Biochemist: The target is a DUF2441 domain-containing protein from the Enterobacter cloacae complex.

Target sequence: MTTYYTVDRLGECRTGLEFTYQMLGIQISGTSEIFNVPVSRHGLRYVPMDVRNNNAMIEGIFEMVRAQHFPEKPTRFCCMFACESLEALNRCEQAMQQTSIRNIYSVEYAGAVHRGDMSLLASDGSLYEVQSRAMAYWMGETKDLYPDYVPRWEILIPLPVQLGELLL

Starting binder: GYEIEYLTEKEIEEGIEKIKKRHPELTEEVLEEVRDLARKYPKEESEILIEAILHVADKETVLNVINLFRQ

A model of the two together, with the target as the first chain:
């Protein structure tokens, strides 16, 4: 059993809340084909959306690399995001230009998780540079992108998972 | 930081009209639930709700999107 930490940015969570997924049916434009995928609320920001957005393209490349080379790892589109410590959580929140931390919950989880450096999802670089960063992310590695680089380690917890205690 | 912005009632109704066109089978009960969720959440979340509904294939998936917002 390991304790992880997550942030309730919307103020909607409570102790014991079960994070789960829903099946999304996406009709393939111009056909009768429906693509069915499990998604979390975070996955909803990407899975049904137009891929013209740079963030959507980066997330898509990372998911394609996962699906092809690391199918046992939890997808970013169907997981709970957490961190292994409060310091790690603060690092991730500050790097996203968040100046205040909302309610922090503990999460007790015993199963396999993925630990990845979320800084690798940066939008810079050519297509194959993004693919190379995705490989590193799913391998649980980081890249020495520049001097003084500090990785931002996030934890992907497979759904469903129950939220623990409110800590702050 | 920035202040939290919400969709106006006009913006919500514009989204509802698009949803009605895309999914004409939806009842007023379902549409009112979408309105309530769109009022509840900040603008970015409400835009995701509406946009996701516009991109999904059928009523069953619309209800699944709504369930992701209900908790």
């Amino acid at each position: 059993m390991t304790t992880y930490y997550t942030v309730d940015r919307l103020g909607e969570c409570r102790t014991g809340l079960e994070f789960t997924y829903q099946m999304l049916g996406i009709q393939i434009s111009g056909t009768s084909e429906i693509f069915n995928v499990p998604v979390s609320r975070h996955g909803l920001r990407y899975v049904p959306m137009d891929v013209r957005n740079n963030n959507a393209m980066i997330e898509g490349i990372f998911e394609m690399v996962r699906a092809q080379h690391f199918p046992e790892k939890p997808t970013r589109f169907c997981c709970m995001f957490a961190c292994e410590s409060l310091e790690a959580l603060n690092r991730c929140e500050q790097a996203m230009q968040q100046t205040s931390i909302r309610n922090i919950y503990s999460v007790e989880y015993a199963g396999a998780v993925h630990r990845g450096d979320m800084s690798l999802l940066a939008s810079d670089g050519s297509l194959y540079e993004v693919q190379s960063r995705a490989m590193a992310y799913w391998m649980g590695e980081t890249k020495d992108l520049y001097p003084d680089y500090v990785p931002r380690w996030e934890i992907l917890i497979p759904l469903p998972v129950q939220l623990g205690e409110l800590l702050l | 930081g920035y202040e939290i912005e919400y969709l106006t009632e006009k913006e919500i109704e514009e989204g509802i009209e698009k949803i009605k066109k895309r999914h004409p089978e939806l009842t007023e009960e379902v549409l009112e639930e979408v309105r309530d969720l769109a009022r509840k959440y900040p603008k970015e979340e409400s835009e995701i709700l509406i946009e996701a509904i516009l991109h999904v294939a059928d009523k069953e998936t619309v209800l699944n999107v709504i369930n992701l917002f209900r908790q």

Structural biologist: Every structure and outcome here is computed, not measured.

Biochemist: Binder Phe69, in helix 4, rests against target Arg41 and Leu44. Is p.Phe69Asp predicted to be neutral for binding?

Structural biologist: No, highly detrimental, so the starting design remains our reference. No reliable pose emerges. Probably a small carboxylate cannot replace the ring's packing, even beside an arginine.

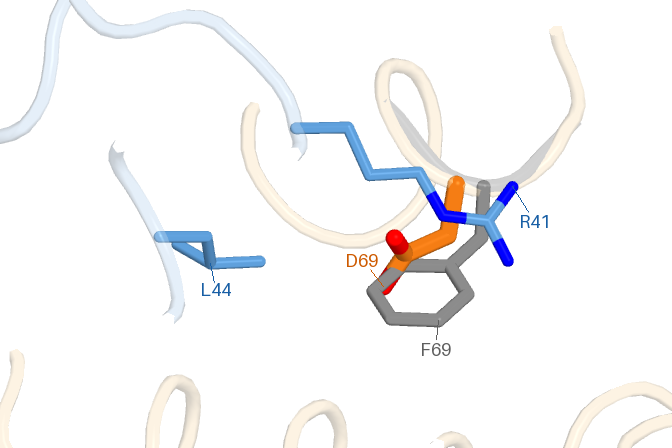
Binder p.Phe69Asp overlaid on the earlier pose, with the old side chain gray, the new one orange, and target Arg41 and Leu44 blue. These views use one predicted model apiece and draw its polar contacts as dashes; only those that persist from model to model count as bonds in the text.

Biochemist: Binder Ala52, in helix 3, touches target Leu44. How would p.Ala52Glu affect complex formation?

Structural biologist: It is predicted to be disfavored. Glutamate keeps that contact and hydrogen-bonds to target Gln22, but the pose shifts and other contacts rearrange. This spot may suit something smaller and uncharged.

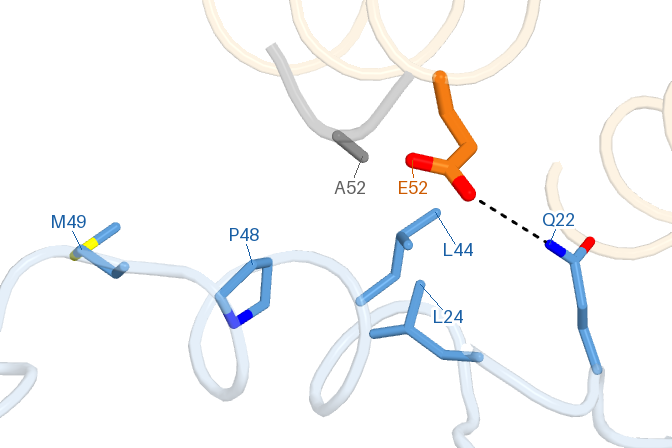
Binder p.Ala52Glu with target Gln22, Leu24, Leu44, Pro48 and Met49.

Biochemist: Binder loop residue Tyr41 hydrogen-bonds to target Glu12 and touches target Arg41. Does p.Tyr41Trp together with p.Ala52Leu enhance predicted affinity?

Structural biologist: No, it is greatly diminished, and the binder cannot be placed reliably. Both mutations add bulk, so crowding is plausible, but either could be responsible.

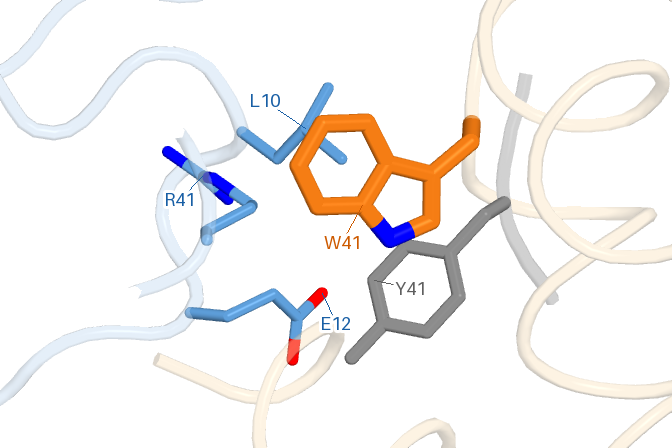
Binder p.Tyr41Trp with target Leu10, Glu12 and Arg41.

Biochemist: The binder's C-terminal Gln71 lies against target Leu17. Is the p.Gln71Ile version expected to bind better than the reference?

Structural biologist: Yes, and it becomes the reference. Isoleucine touches target Glu12 and Leu17, while binder Leu68 gains a backbone hydrogen bond with target Arg41. A nonpolar side chain probably suits the neighboring leucine.

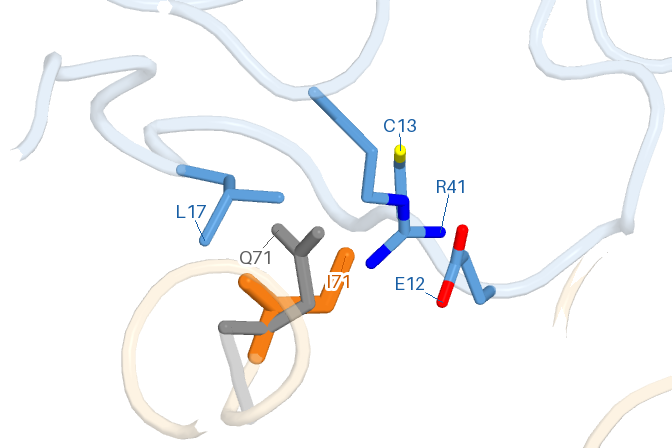
Binder p.Gln71Ile with target Glu12, Cys13, Leu17 and Arg41.

Biochemist: Binder Arg22, in helix 1, grazes target Gln27. Is p.Arg22His a stronger binder in the predictions?

Structural biologist: No, it binds about as well, so arginine stays. Histidine makes no lasting contact, and the contacts exchanged elsewhere bring no apparent benefit.

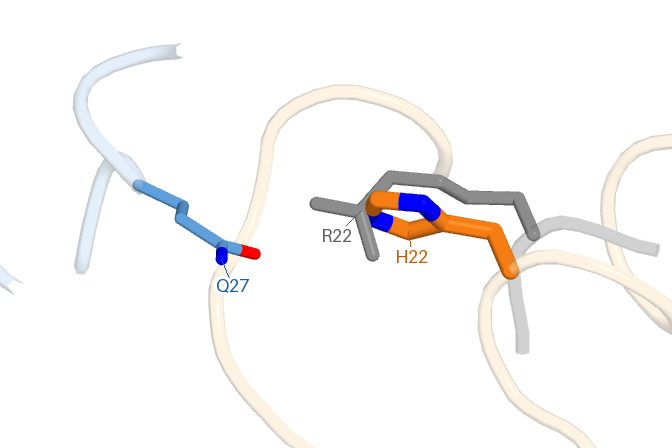
Binder p.Arg22His with target Gln27.

Biochemist: Binder Thr61, in helix 4, touches target Leu24 and Gly25, hydrogen-bonding to the glycine's backbone. Would p.Thr61Asn make predicted binding worse or better?

Structural biologist: Better, and it joins the reference. Asparagine keeps the glycine contacts but leaves the leucine. Binder His55 gains a backbone-to-backbone hydrogen bond with target Gln27 and touches target Val47, so the benefit may come from how neighboring residues settle.

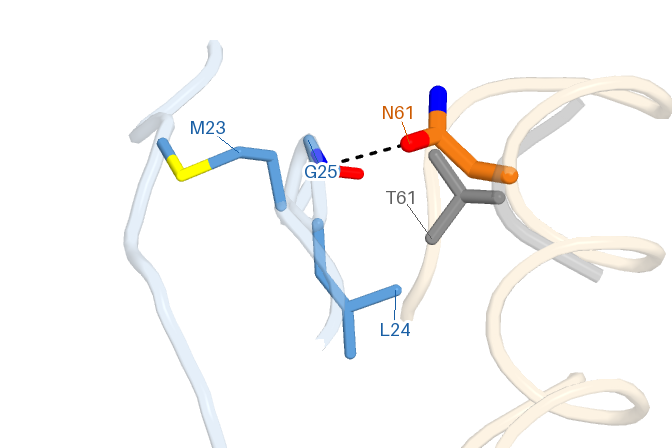
Binder p.Thr61Asn with target Met23, Leu24 and Gly25.

Biochemist: Back to binder Phe69, against target Arg41 and Leu44. Is p.Phe69Tyr neutral?

Structural biologist: Yes, it is predicted to be neutral, and the reference stands. Tyrosine keeps both contacts, suggesting that the ring does the work and the hydroxyl is tolerated.

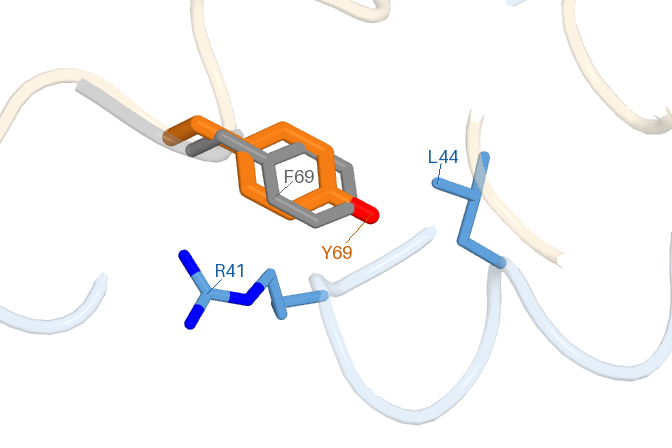
Binder p.Phe69Tyr with target Arg41 and Leu44.

Biochemist: Binder Arg22 now hydrogen-bonds to target Gln27. What is predicted for complex formation with p.Arg22Phe?

Structural biologist: It is unaffected, so the mutation is not kept. Phenylalanine finds no stable partner, which suggests that hydrogen bond is dispensable.

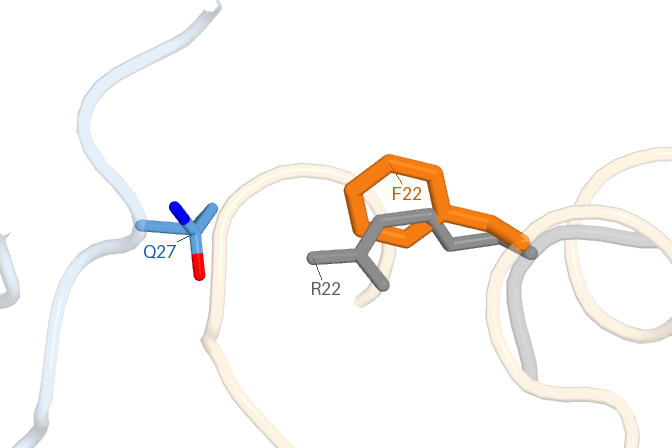
Binder p.Arg22Phe with target Gln27.

Biochemist: Binder Ile12, in helix 1, has no persistent target contact. Does p.Ile12Val enhance computed affinity?

Structural biologist: No, it is comparable, and isoleucine stays. Valine also sits away from the target, presumably too far for the trimming to matter.

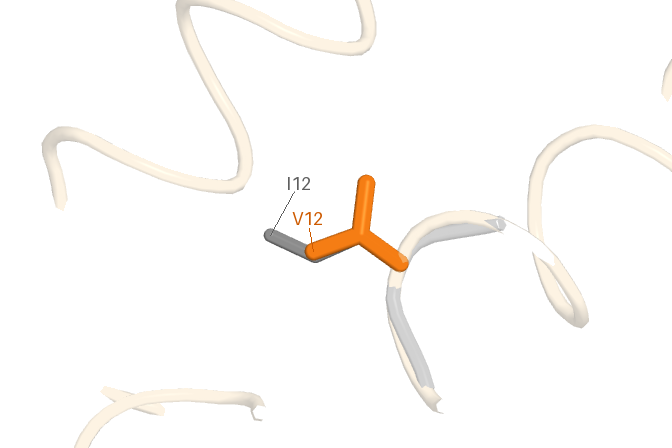
Binder p.Ile12Val, with no target residue near enough to draw.

Biochemist: Binder Asn64, in helix 4, touches target Gln22 and hydrogen-bonds to the backbone of target Met23. Is p.Asn64Glu expected to bind better than the reference?

Structural biologist: No, it is a poorer binder in the model. Glutamate keeps the packing but loses the hydrogen bond. Its charge or extra length may fit badly beside that target strand.

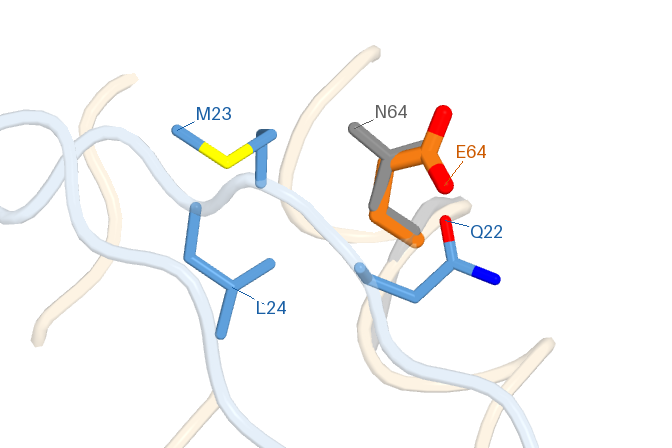
Binder p.Asn64Glu with target Gln22, Met23 and Leu24.

Biochemist: Binder Ile48, in helix 3, nestles against target Leu44 and Arg45. Is p.Ile48Phe predicted to bind more strongly?

Structural biologist: No, far more weakly. The ring also reaches target Arg41, but binder Tyr41, Glu51 and His55 lose contacts. Its rigid bulk probably props the surfaces apart.

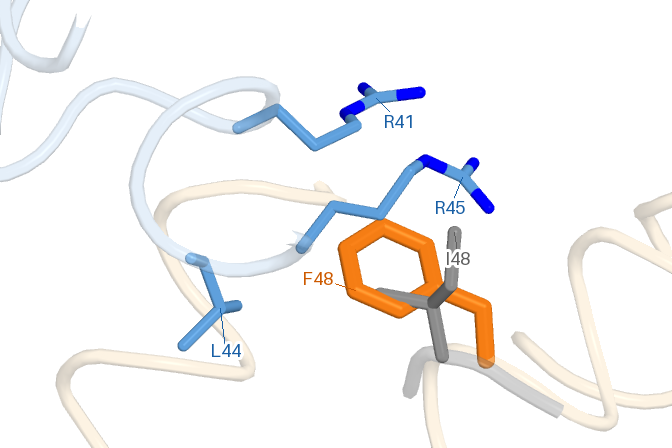
Binder p.Ile48Phe with target Arg41, Leu44 and Arg45.

Biochemist: This round pairs p.Leu49Ile with p.Phe69Tyr. Binder Leu49, in helix 3, makes no lasting target contact, while binder Phe69 meets target Arg41 and Leu44. Would predicted binding be worse or better?

Structural biologist: Better, and both enter the reference. Neither position changes partners. Binder Val56 gains contact with target Leu24, while binder Tyr41 and Glu45 lose contacts. Tyrosine alone is neutral, which points to the isoleucine or the combination, but the contacts do not explain the gain.

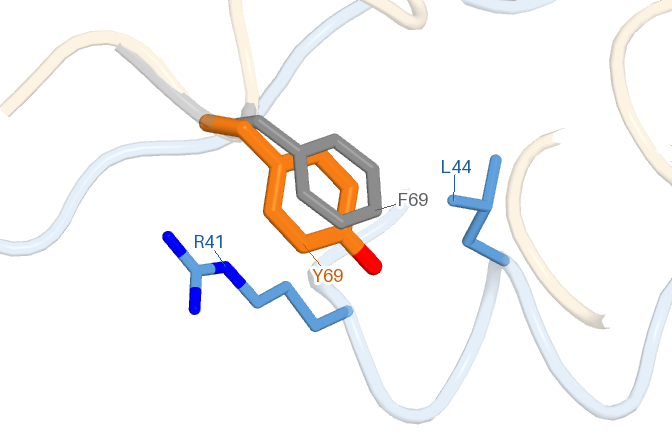
Binder p.Phe69Tyr with target Arg41 and Leu44.

Biochemist: Binder Tyr69 now lies on target Arg41 and Leu44. Is p.Tyr69His a neutral change?

Structural biologist: Yes, neutral in the model, so tyrosine stays. Histidine keeps only the arginine contact, suggesting that a flat ring against that residue matters most.

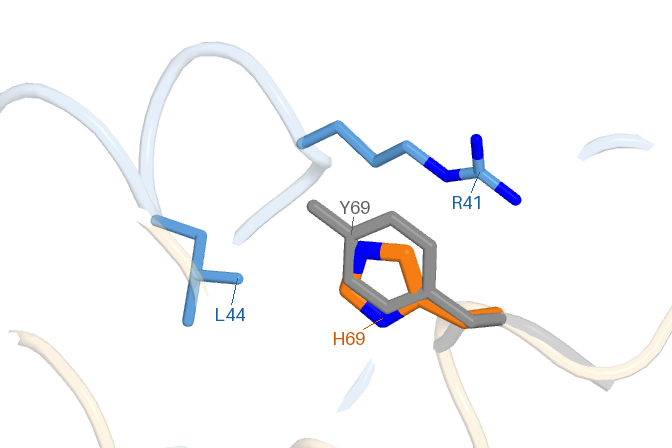
Binder p.Tyr69His with target Arg41 and Leu44.

Biochemist: Binder Asn64 still bonds to the backbone of target Met23. What would p.Asn64Ser do to complex formation?

Structural biologist: It is predicted to be unaffected, and asparagine stays. Serine touches target Gln22 and gives up the bond. Glutamate's penalty therefore probably reflects charge or size more than that lost bond.

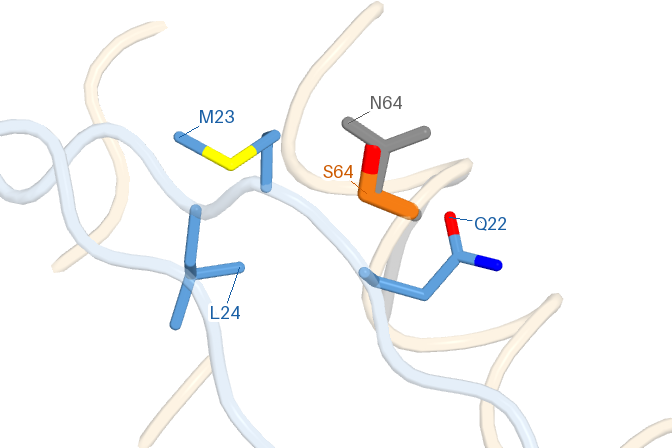
Binder p.Asn64Ser with target Gln22, Met23 and Leu24.

Biochemist: Binder Lys40, in helix 2, brushes target Glu12. Binder Leu68, in helix 4, sits among target Tyr21, Gln22, Ser40, Arg41 and Leu44. Does p.Lys40Glu with p.Leu68Phe enhance predicted affinity?

Structural biologist: No, it falls sharply. Glutamate has no stable contact. Phenylalanine keeps the backbone bond and reaches target Val39, but stops packing against target Tyr21, Arg41 and Leu44. Poor ring fit or repulsion from target Glu12 could contribute; this round cannot separate them.

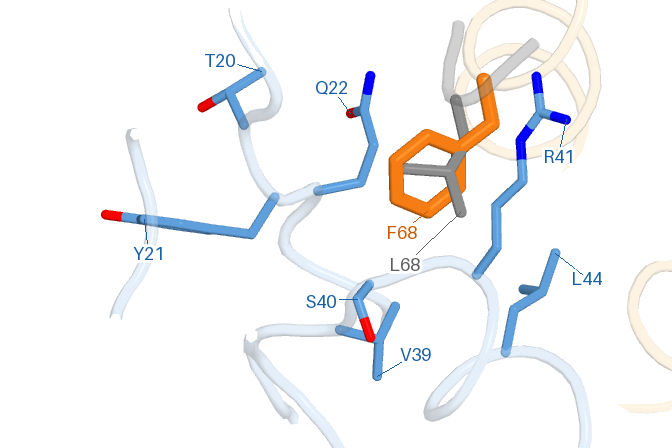
Binder p.Leu68Phe with target Tyr21, Gln22, Val39, Ser40, Arg41 and Leu44.

Biochemist: Returning to binder Ile48, against target Leu44 and Arg45, is p.Ile48Met expected to bind better than the reference?

Structural biologist: No, they are on par, so isoleucine stays. Methionine keeps both contacts, probably because a flexible chain adapts where a ring cannot.

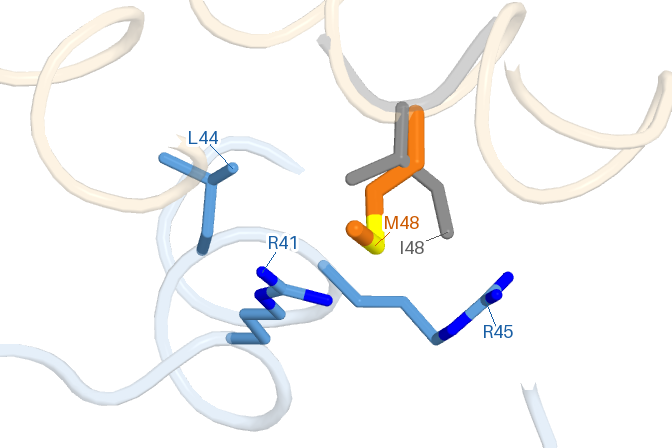
Binder p.Ile48Met with target Arg41, Leu44 and Arg45.

Biochemist: Binder loop residue Val56 touches target Leu24, and binder Asn64 bonds to target Met23. Does p.Val56Glu with p.Asn64Glu give a stronger predicted binder?

Structural biologist: No, a much weaker one, without a dependable pose. Since p.Asn64Glu alone hurts an earlier reference, it probably contributes. Placing a charge against target Leu24 may add to the damage.

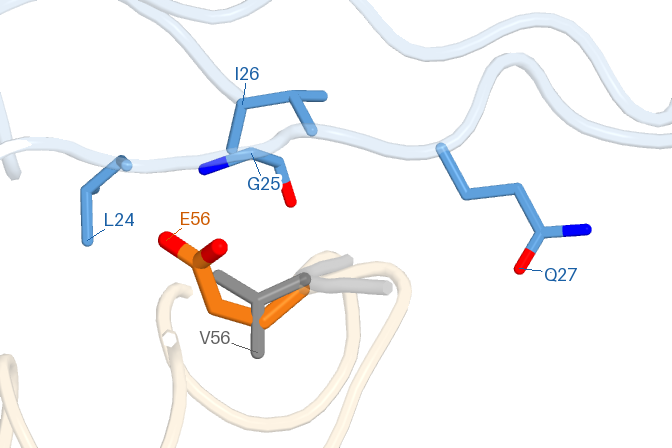
Binder p.Val56Glu overlaid on the earlier pose, with target Leu24, Gly25, Ile26 and Gln27.

Biochemist: Binder loop residue Ala57 pairs backbones with target Gly25 and touches target Ile34. Would p.Ala57Ser make modelled binding worse or better?

Structural biologist: Neither, so alanine stays. Serine keeps both interactions, probably because it is also small and the hydrogen bond needs only backbone atoms.

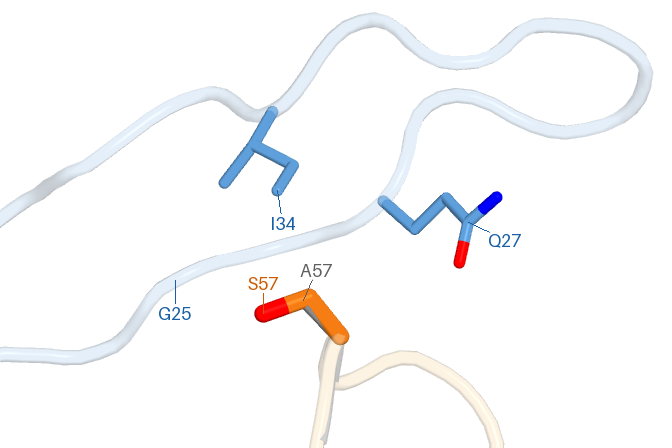
Binder p.Ala57Ser with target Gly25, Gln27 and Ile34.

Biochemist: Which design comes out best overall?

Structural biologist: The one carrying p.Leu49Ile, p.Thr61Asn, p.Phe69Tyr and p.Gln71Ile. It is predicted to bind far better than the start, with a confidently modelled interface.

Final binder: GYEIEYLTEKEIEEGIEKIKKRHPELTEEVLEEVRDLARKYPKEESEIIIEAILHVADKENVLNVINLYRI

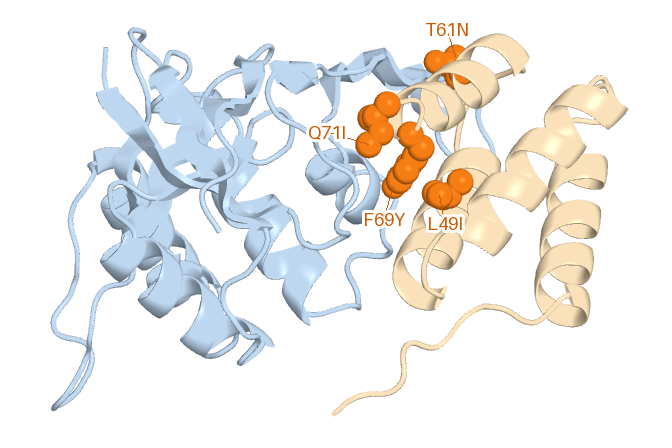
The final complex, with the target pale blue, the binder pale orange and the mutated side chains as orange spheres.

Biochemist: What does this target want from a binder?

Structural biologist: The predictions favor snug nonpolar packing around target Leu44 and its neighbors Arg41 and Arg45. On the binder, that means isoleucine or methionine at 48, alanine at 52, valine at 65 (never varied), leucine at 68 and a ring at 69. Binder Ile71 extends the packing to target Leu17.

Along the target strand from Gln22 to Gln27, they favor backbone hydrogen bonds from binder His55 and a small residue at 57, alongside binder Val56, Asn61 and a short, neutral polar residue at 64. Binder Ile49 helps in the presence of Tyr69, apparently indirectly, while the helix 1 mutations make little difference.

They disfavor acidic residues at binder positions 52, 64 and 69, and phenylalanine at 48. Extra bulk at 41, 52 or 68 and glutamate at 40 or 56 are suspect too, though these appear only in paired mutations.